# Binding the strand and helices of HadB

The surface covered by this 81-residue minibinder combines an exposed β-strand with neighboring helices that carry both nonpolar and polar side chains. It belongs to HadB, a (3R)-hydroxyacyl-ACP dehydratase subunit from Roseovarius indicus.

Target sequence: MSHEPITWGPLRLEDFVRYAGASGDFNPLHYDRDHAQGAGMPDVIAQGMFSMGLLASSLETWFGTGRVSELSVRFRAPAFVGDSLVARVEEAGDGRVSVTLKRDDTEIVSGRAVIGAKRDG

Starting binder: MFEEYEVTFKSFGSNPEEIFESFKKEVKDLDPNSPEFKKRVKFAQNFLGYFVYMAEKKGDDPEYIKKVRELARELRRRFPV

A model of the two together, with the target as the first chain:
């Protein structure tokens, strides 16, 4: 089975703005650089759920729509405008997988998922 | 510092209506003033928002885009945070 890494981005400020409108999350951290820098970030940051959504889309690409029965994720670090994020998956057996979304060596989101129906469980 | 949280999805890739209905079941027993309720509302809003974002980015189904936008708006109206 081919589970080639998937690259997302480079992330654009437009992506964060469109997602803000779609989600209703208008926290200025996601679109106002002065505000984000005043809050201690080097630049605007993606919404956390935006980054998780990229992992979710990656899982659908690898395994097919509707085949992921469970996904649990942890946020590790913010994603910024200009980032290219690489999604990777590693099988852990029994339909379980570990997934990561990374900017270079930095994990942005890590998680675990269950793929397909559990038949032996 | 950076807050870690765990989010669990079931029936990934289901249509947005099923996601909305599943969310309603998950929160019916929660205290609306609780942190758990607010967390799940924000999660559902962002999840439906992701469907809107991706559908618009694909530029594929105007009827689908209109439908998922309507669901996202309804969720925000019924469960404000």
């Amino acid at each position: 089975m081919s589970h080639e890494p998937i690259t997302w981005g480079p992330l654009r400020l437009e992506d964060f703005v469109r997602y803000a409108g779609a989600s209703g999350d208008f926290n200025p951290l996601h679109y106002d650089r002065d505000h984000a820098q005043g809050a201690g970030m080097p630049d605007v940051i993606a919404q956390g759920m935006f980054s998780m959504g990229l992992l979710a889309s990656s899982l659908e690409t690898w395994f097919g729509t509707g085949r992921v029965s469970e996904l649990s994720v942890r946020f590790r670090a913010p994603a910024f405008v200009g980032d290219s994020l690489v999604a990777r998956v590693e099988e852990a057996g029994d339909g379980r997988v570990s997934v990561t979304l990374k900017r270079d060596d930095t994990e942005i989101v890590s998680g675990r998922a269950v793929i397909g129906a559990k038949r032996d469980g | 510092m950076f807050e870690e949280y765990e989010v669990t999805f079931k029936s990934f890739g289901s249509n947005p209506e099923e996601i909305f209905e599943s969310f309603k079941k998950e929160v019916k027993d929660l205290d609306p003033n609780s942190p758990e309720f607010k967390k799940r509302v924000k999660f559902a809003q962002n999840f439906l928002g992701y469907f809107v974002y991706m559908a618009e980015k694909k530029g594929d189904d105007p009827e689908y885009i209109k439908k998922v936008r309507e669901l996202a708006r309804e969720l925000r109206r019924r469960f404000p945070v």

All structures here are predicted, and every binding outcome is computed from them rather than measured. Residues belong to the binder unless identified as the target's.

## Mutant 1

Q: What does S to F at position 11, in the binder's strand, do to the starting design?

A: Predicted binding is stronger, making this the running best. S11 only grazes target V68 and S69, whereas F11 forms a backbone hydrogen bond with target S69. Phenylalanine favors β-structure, which may help extend the pairing of the two strands.

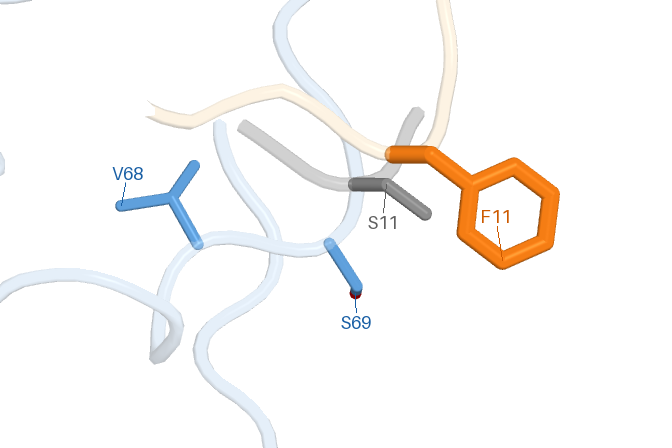
S to F at position 11 beside target V68 and S69, with the old side chain gray, the new one orange and target residues blue. Dashes in these pictures mark polar contacts in a single prediction; a bond that most other predictions lack is treated as absent in the text.

## Mutant 2

Q: How do M to N at position 1 and Y to E at position 5, both in the opening loop, fare?

A: The mutant ranks higher, and both changes are kept. Position 1 has no stable contact either way. Y5 lies against target F75 and bonds to its backbone, while E5 merely brushes target V73 and R74. With contacts mostly lost, the interface does not explain the gain.

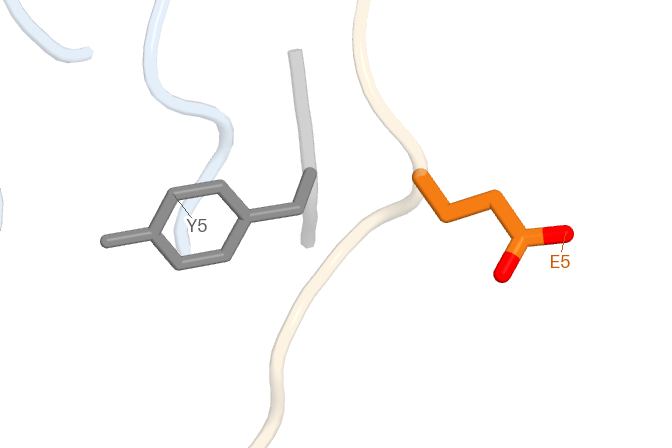
Y to E at position 5, with the old binder overlaid on the new pose and no target residue near enough to draw.

## Mutant 3

Q: What follows from R to F at position 76, in the third helix?

A: Predicted binding is far weaker, so R76 stays. Arginine hydrogen-bonds to the backbone of target A22. Phenylalanine has no side-chain donor and finds no lasting contact, which probably accounts for the drop.

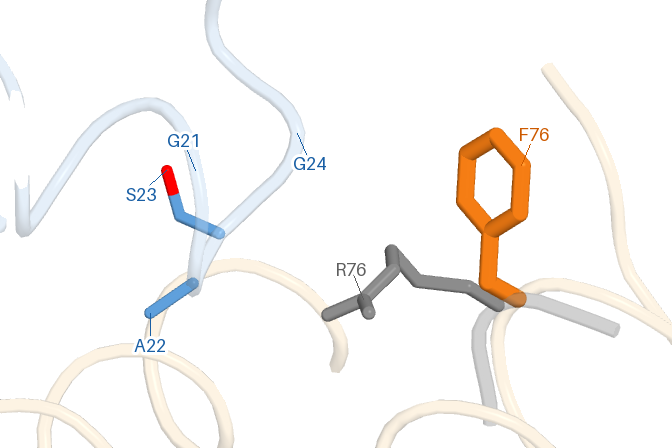
R to F at position 76, near target A22, S23 and G24.

## Mutant 4

Q: How does N to W at position 46, in the second helix, compare?

A: It ranks about the same and is not adopted. W46 keeps the backbone hydrogen bond to target Y19 and the contact with target M49, but trades a side-chain bond to Y19 for packing against target S23 and D25. Gains and losses may cancel.

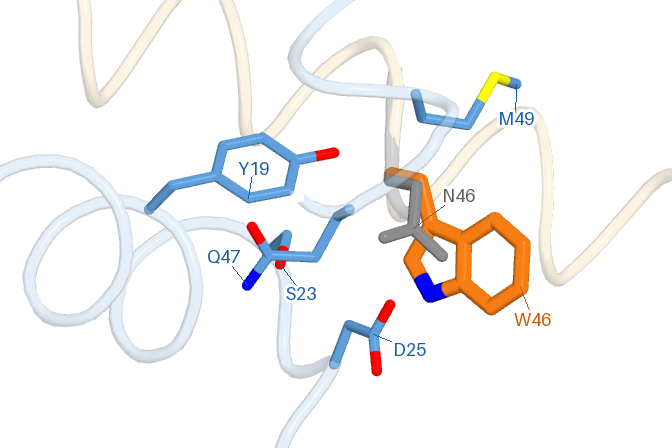
N to W at position 46, among target Y19, S23, D25 and M49.

## Mutant 5

Q: What comes of three helix changes: G to Y at position 49, Y to F at position 50 and R to Q at position 76?

A: The mutant is predicted to bind much worse and is discarded. Y49 gains packing against target A22, but F50 lacks tyrosine's hydroxyl and loses the hydrogen bonds to target G53 and S57. Q76 also gives up the bond to target A22. These polar losses are plausible causes, though no change is isolated.

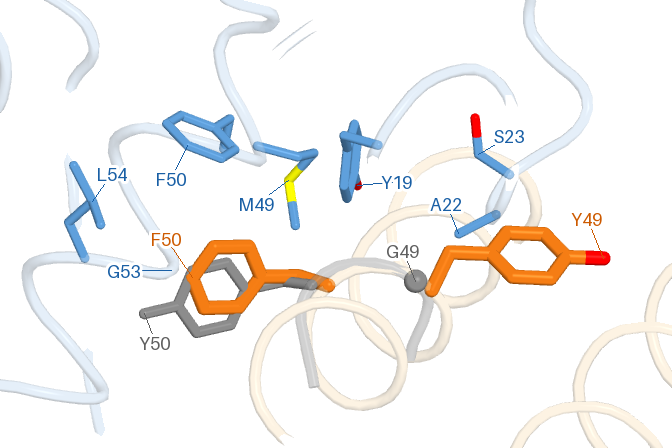
Y to F at position 50 and G to Y at position 49, near target Y19, A22, G53 and L54.

## Mutant 6

Q: What is the effect of F to V at position 2, E to D at position 6 and F to M at position 12?

A: The predicted effect is negative, and the running best stands. In the strand, E6 touches target S72 and R74 and forms a salt bridge with target R112; the shorter D6 has only a salt bridge with R74. Both loop positions lose their faint contacts. Any of the three changes could contribute.

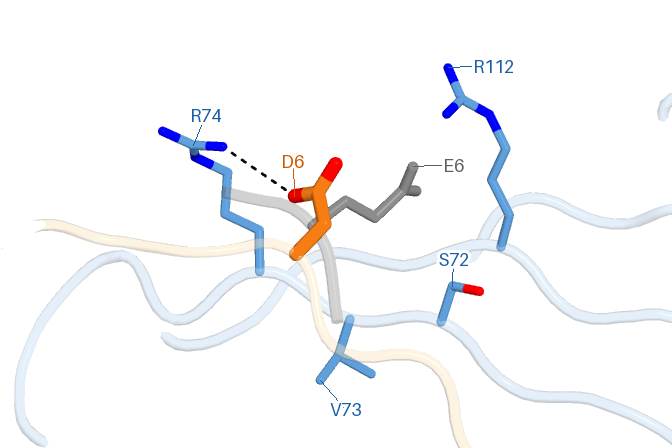
E to D at position 6, with target S72, R74 and R112.

## Mutant 7

Q: Where does F to D at position 43, in the second helix, leave the design?

A: It is predicted to bind more tightly, so D43 carries forward. Both residues touch target M49, hardly an obvious partner for aspartate. Elsewhere, V7, F11 and F12 gain contacts with target M49, L71 and S69, respectively. Removing the bulky ring may let the strand settle closer.

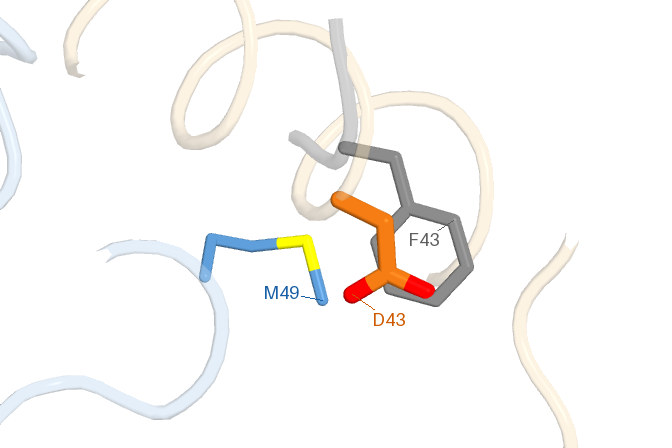
F to D at position 43, beside target M49.

## Mutant 8

Q: What happens with G to R at position 13, in the loop after the strand?

A: The mutant ranks far lower and is set aside. R13 forms a salt bridge with target E60, which glycine only skims. However, F11 loses contact with target A56 and L71, and N46 loses a hydrogen bond to target Y19. In this loop, arginine seems to come at the expense of the wider fit.

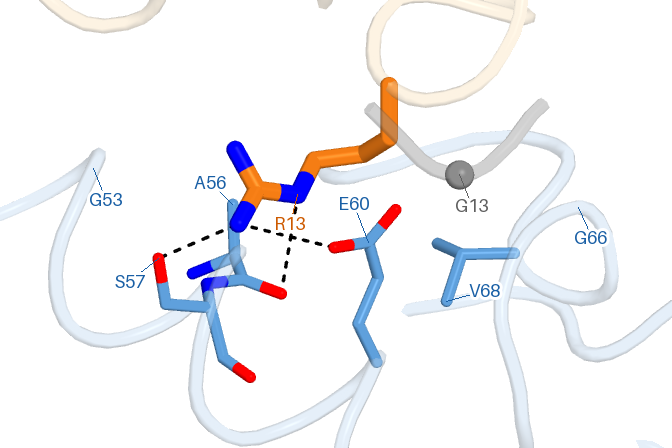
G to R at position 13, near target A56, E60, G66 and V68.

## Mutant 9

Q: How does S to M at position 14, in the same loop, turn out?

A: Predicted binding is much weaker, leaving the running best unchanged. S14 makes a backbone hydrogen bond to target E60, while M14 finds no consistent partner here. V7 also separates from target M49 and F75, and F11 from target A56, suggesting that the disturbance spreads along the strand.

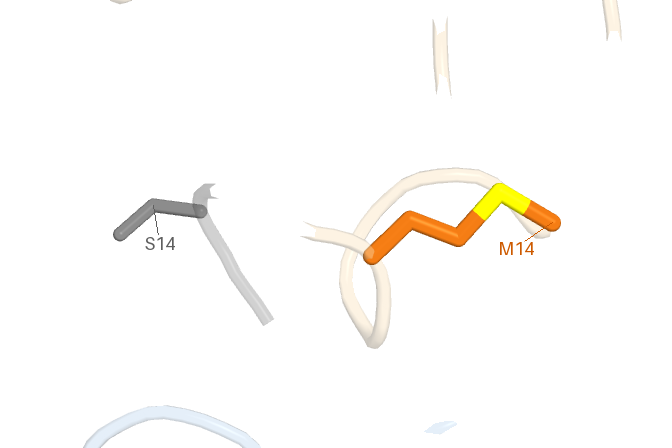
S to M at position 14, with the old binder overlaid on the new pose and no target residue within drawing range.

## Mutant 10

Q: What does N to K at position 46, in the second helix, bring?

A: The mutant is predicted to bind worse, so N46 remains. Lysine gains a salt bridge with target D25 but gives up asparagine's side-chain hydrogen bonds to target Y19, S23 and D25. The charge pair apparently cannot make up for that network.

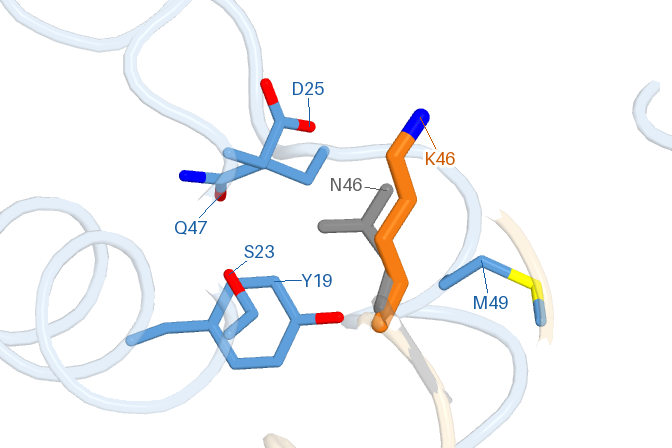
N to K at position 46, among target Y19, S23, D25 and Q47.

## Mutant 11

Q: How does the design respond to V to L at position 7 and T to V at position 8, both in the strand?

A: It ranks much lower, and neither change is kept. L7 still pairs with the backbone of target V73 but loses valine's contact with target M49. V8 resembles threonine in shape yet lacks the hydroxyl that bonds to target S72. Either loss could matter, as could the loss of N46's bonds to target Y19 and S23.

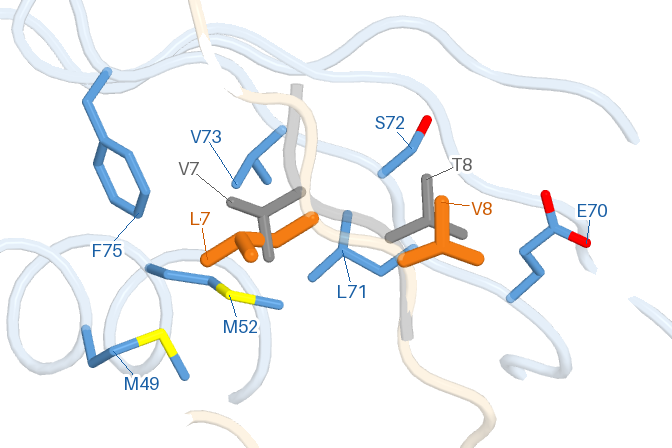
V to L at position 7 and T to V at position 8, with target M49, S72, V73 and F75.

## Mutant 12

Q: What results from F to R at position 9, in the strand, with F to N at position 47, in the second helix?

A: The predicted effect is strongly negative, and both phenylalanines stay. R9 still touches target M52 but loses target M49 and the backbone pairing with target L71. N47 retains almost none of F47's contact with target M49, M52 and A56. Polar side chains probably suit this greasy patch poorly.

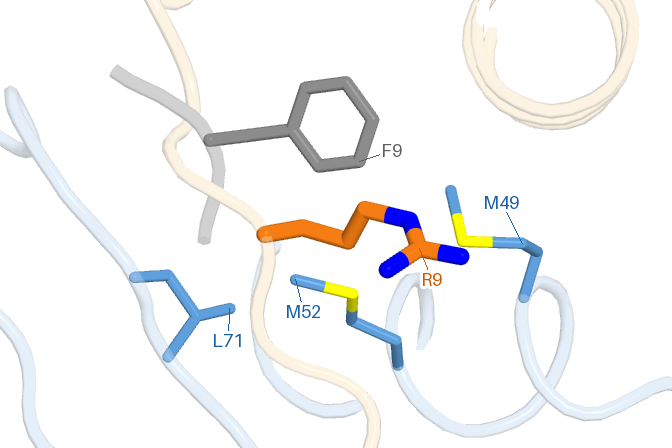
F to R at position 9, near target M49, M52 and L71.

## Mutant 13

Q: Within the second helix, what do F to Y at position 47 and K to Y at position 57 do?

A: The mutant is predicted to bind far more weakly and is dropped. Y47 leaves target M49, M52 and A56, perhaps because a hydroxyl is costly to bury there. Y57 reaches target W8 but forfeits lysine's salt bridge with target D15. The two effects cannot be separated.

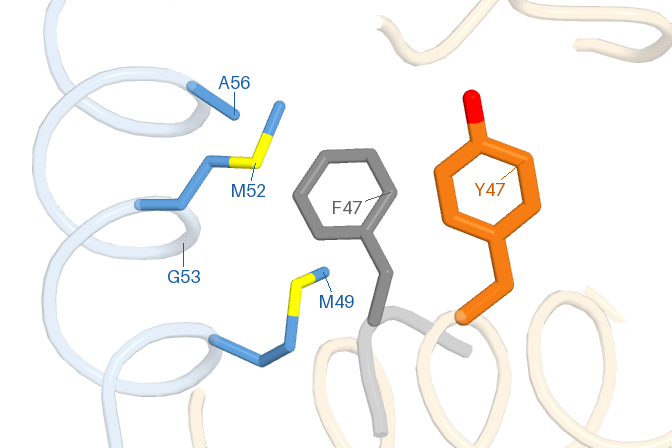
F to Y at position 47, with target M49, M52, G53 and A56.

## Mutant 14

Q: How do F to W at position 2, in the opening loop, and F to L at position 11, in the strand, compare with the running best?

A: Predicted binding is weaker, so neither is retained. W2 covers more surface than F2, including target I45, A77 and P78. L11 keeps the backbone bond with target S69 but no longer reaches target A56, and N46 loses bonds to target Y19 and S23. Extra contact at the edge seems not to offset these losses.

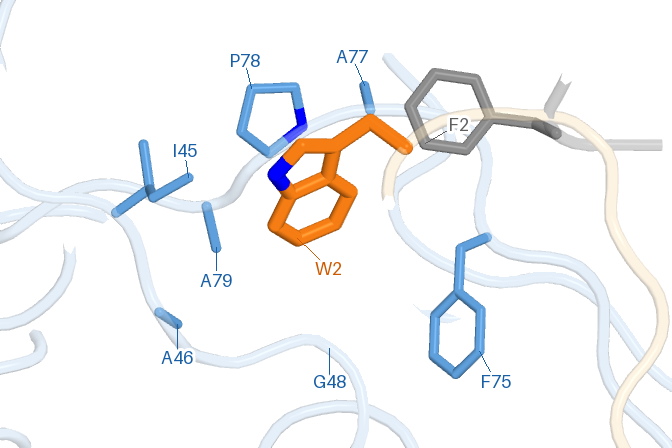
F to W at position 2 near target I45, F75, A77 and P78, with the old binder overlaid on the new pose.

## Mutant 15

Q: What about R to T at position 76, in the third helix?

A: The mutant ranks far lower, and R76 is kept. The prediction gives no reliable placement, so the new contacts cannot be read. Threonine is plausibly too short to reproduce arginine's bond to the backbone of target A22.

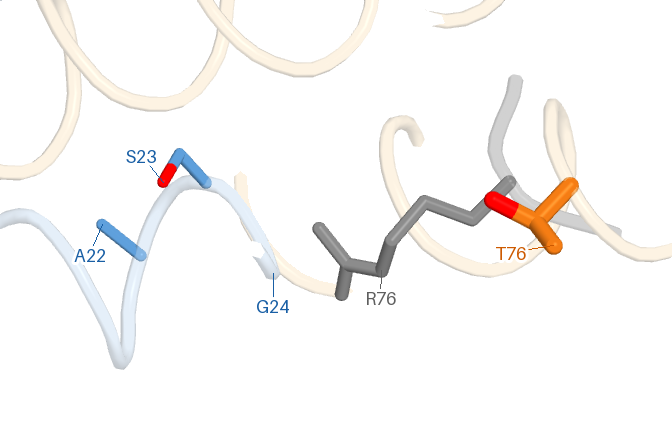
R to T at position 76, near target A22, S23 and G24.

## Mutant 16

Q: What happens when one loop takes F to A at position 12, G to R at position 13 and S to M at position 14?

A: Predicted binding is stronger, and all three changes join the running best. A12 keeps only a trace of F12's contact with target S69 and R119. R13 meets target G66 and forms a salt bridge with target D120. M14 nestles against target A56, E60 and V68, pairing with the backbone of V68. Since R13 and M14 each rank far lower alone, the combination probably lets the loop adopt a different shape; the part A12 plays is untested.

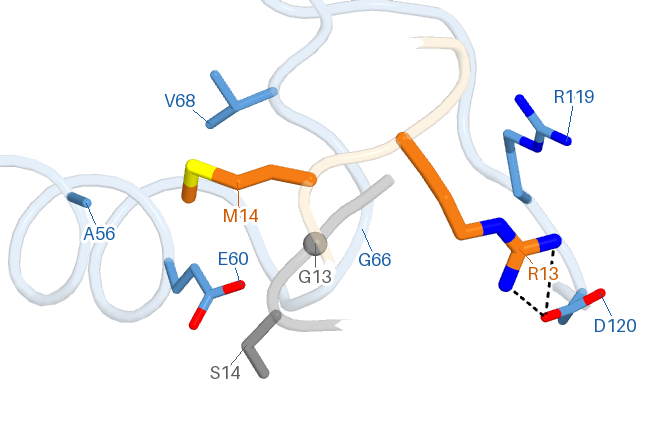
S to M at position 14 and G to R at position 13 near target E60, G66, V68 and D120, with the old binder overlaid on the new pose.

## The overall best and what HadB wants

Mutant 16 is the overall best and is predicted to bind far better than the start. It carries N1, E5, F11, A12, R13, M14 and D43.

Final sequence: NFEEEEVTFKFARMNPEEIFESFKKEVKDLDPNSPEFKKRVKDAQNFLGYFVYMAEKKGDDPEYIKKVRELARELRRRFPV

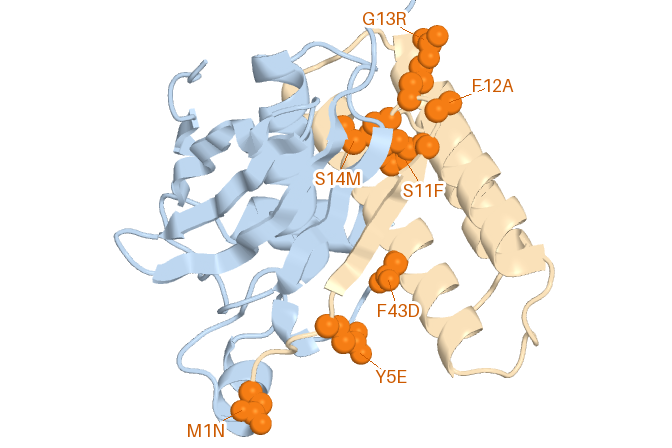
The final complex, with the target pale blue, the binder pale orange and side chains that differ from the start as orange spheres.

The predictions favor a strand whose V7, F9 and F11 pair with the backbone of target V73, L71 and S69. Beside them, T8 offers a hydroxyl to target S72, and E6 offers a negative charge to target R74 and R112. Nonpolar V7, F9 and F47 cover target M49 and M52, while position 43 does better with aspartate than phenylalanine.

On the helices, the favored design keeps specific polar partners: Y50 with target G53 and S57, Y53 and K57 with target D15, and R76 with the backbone of target A22. At position 46, tryptophan ranks about level with asparagine, and lysine lower.

The predictions argue against replacing R76, and against combinations that put polar groups at positions 9 and 47 or strip the hydroxyl from position 8 or 50. They favor A12, R13 and M14 as a set, so avoid introducing R13 or M14 alone.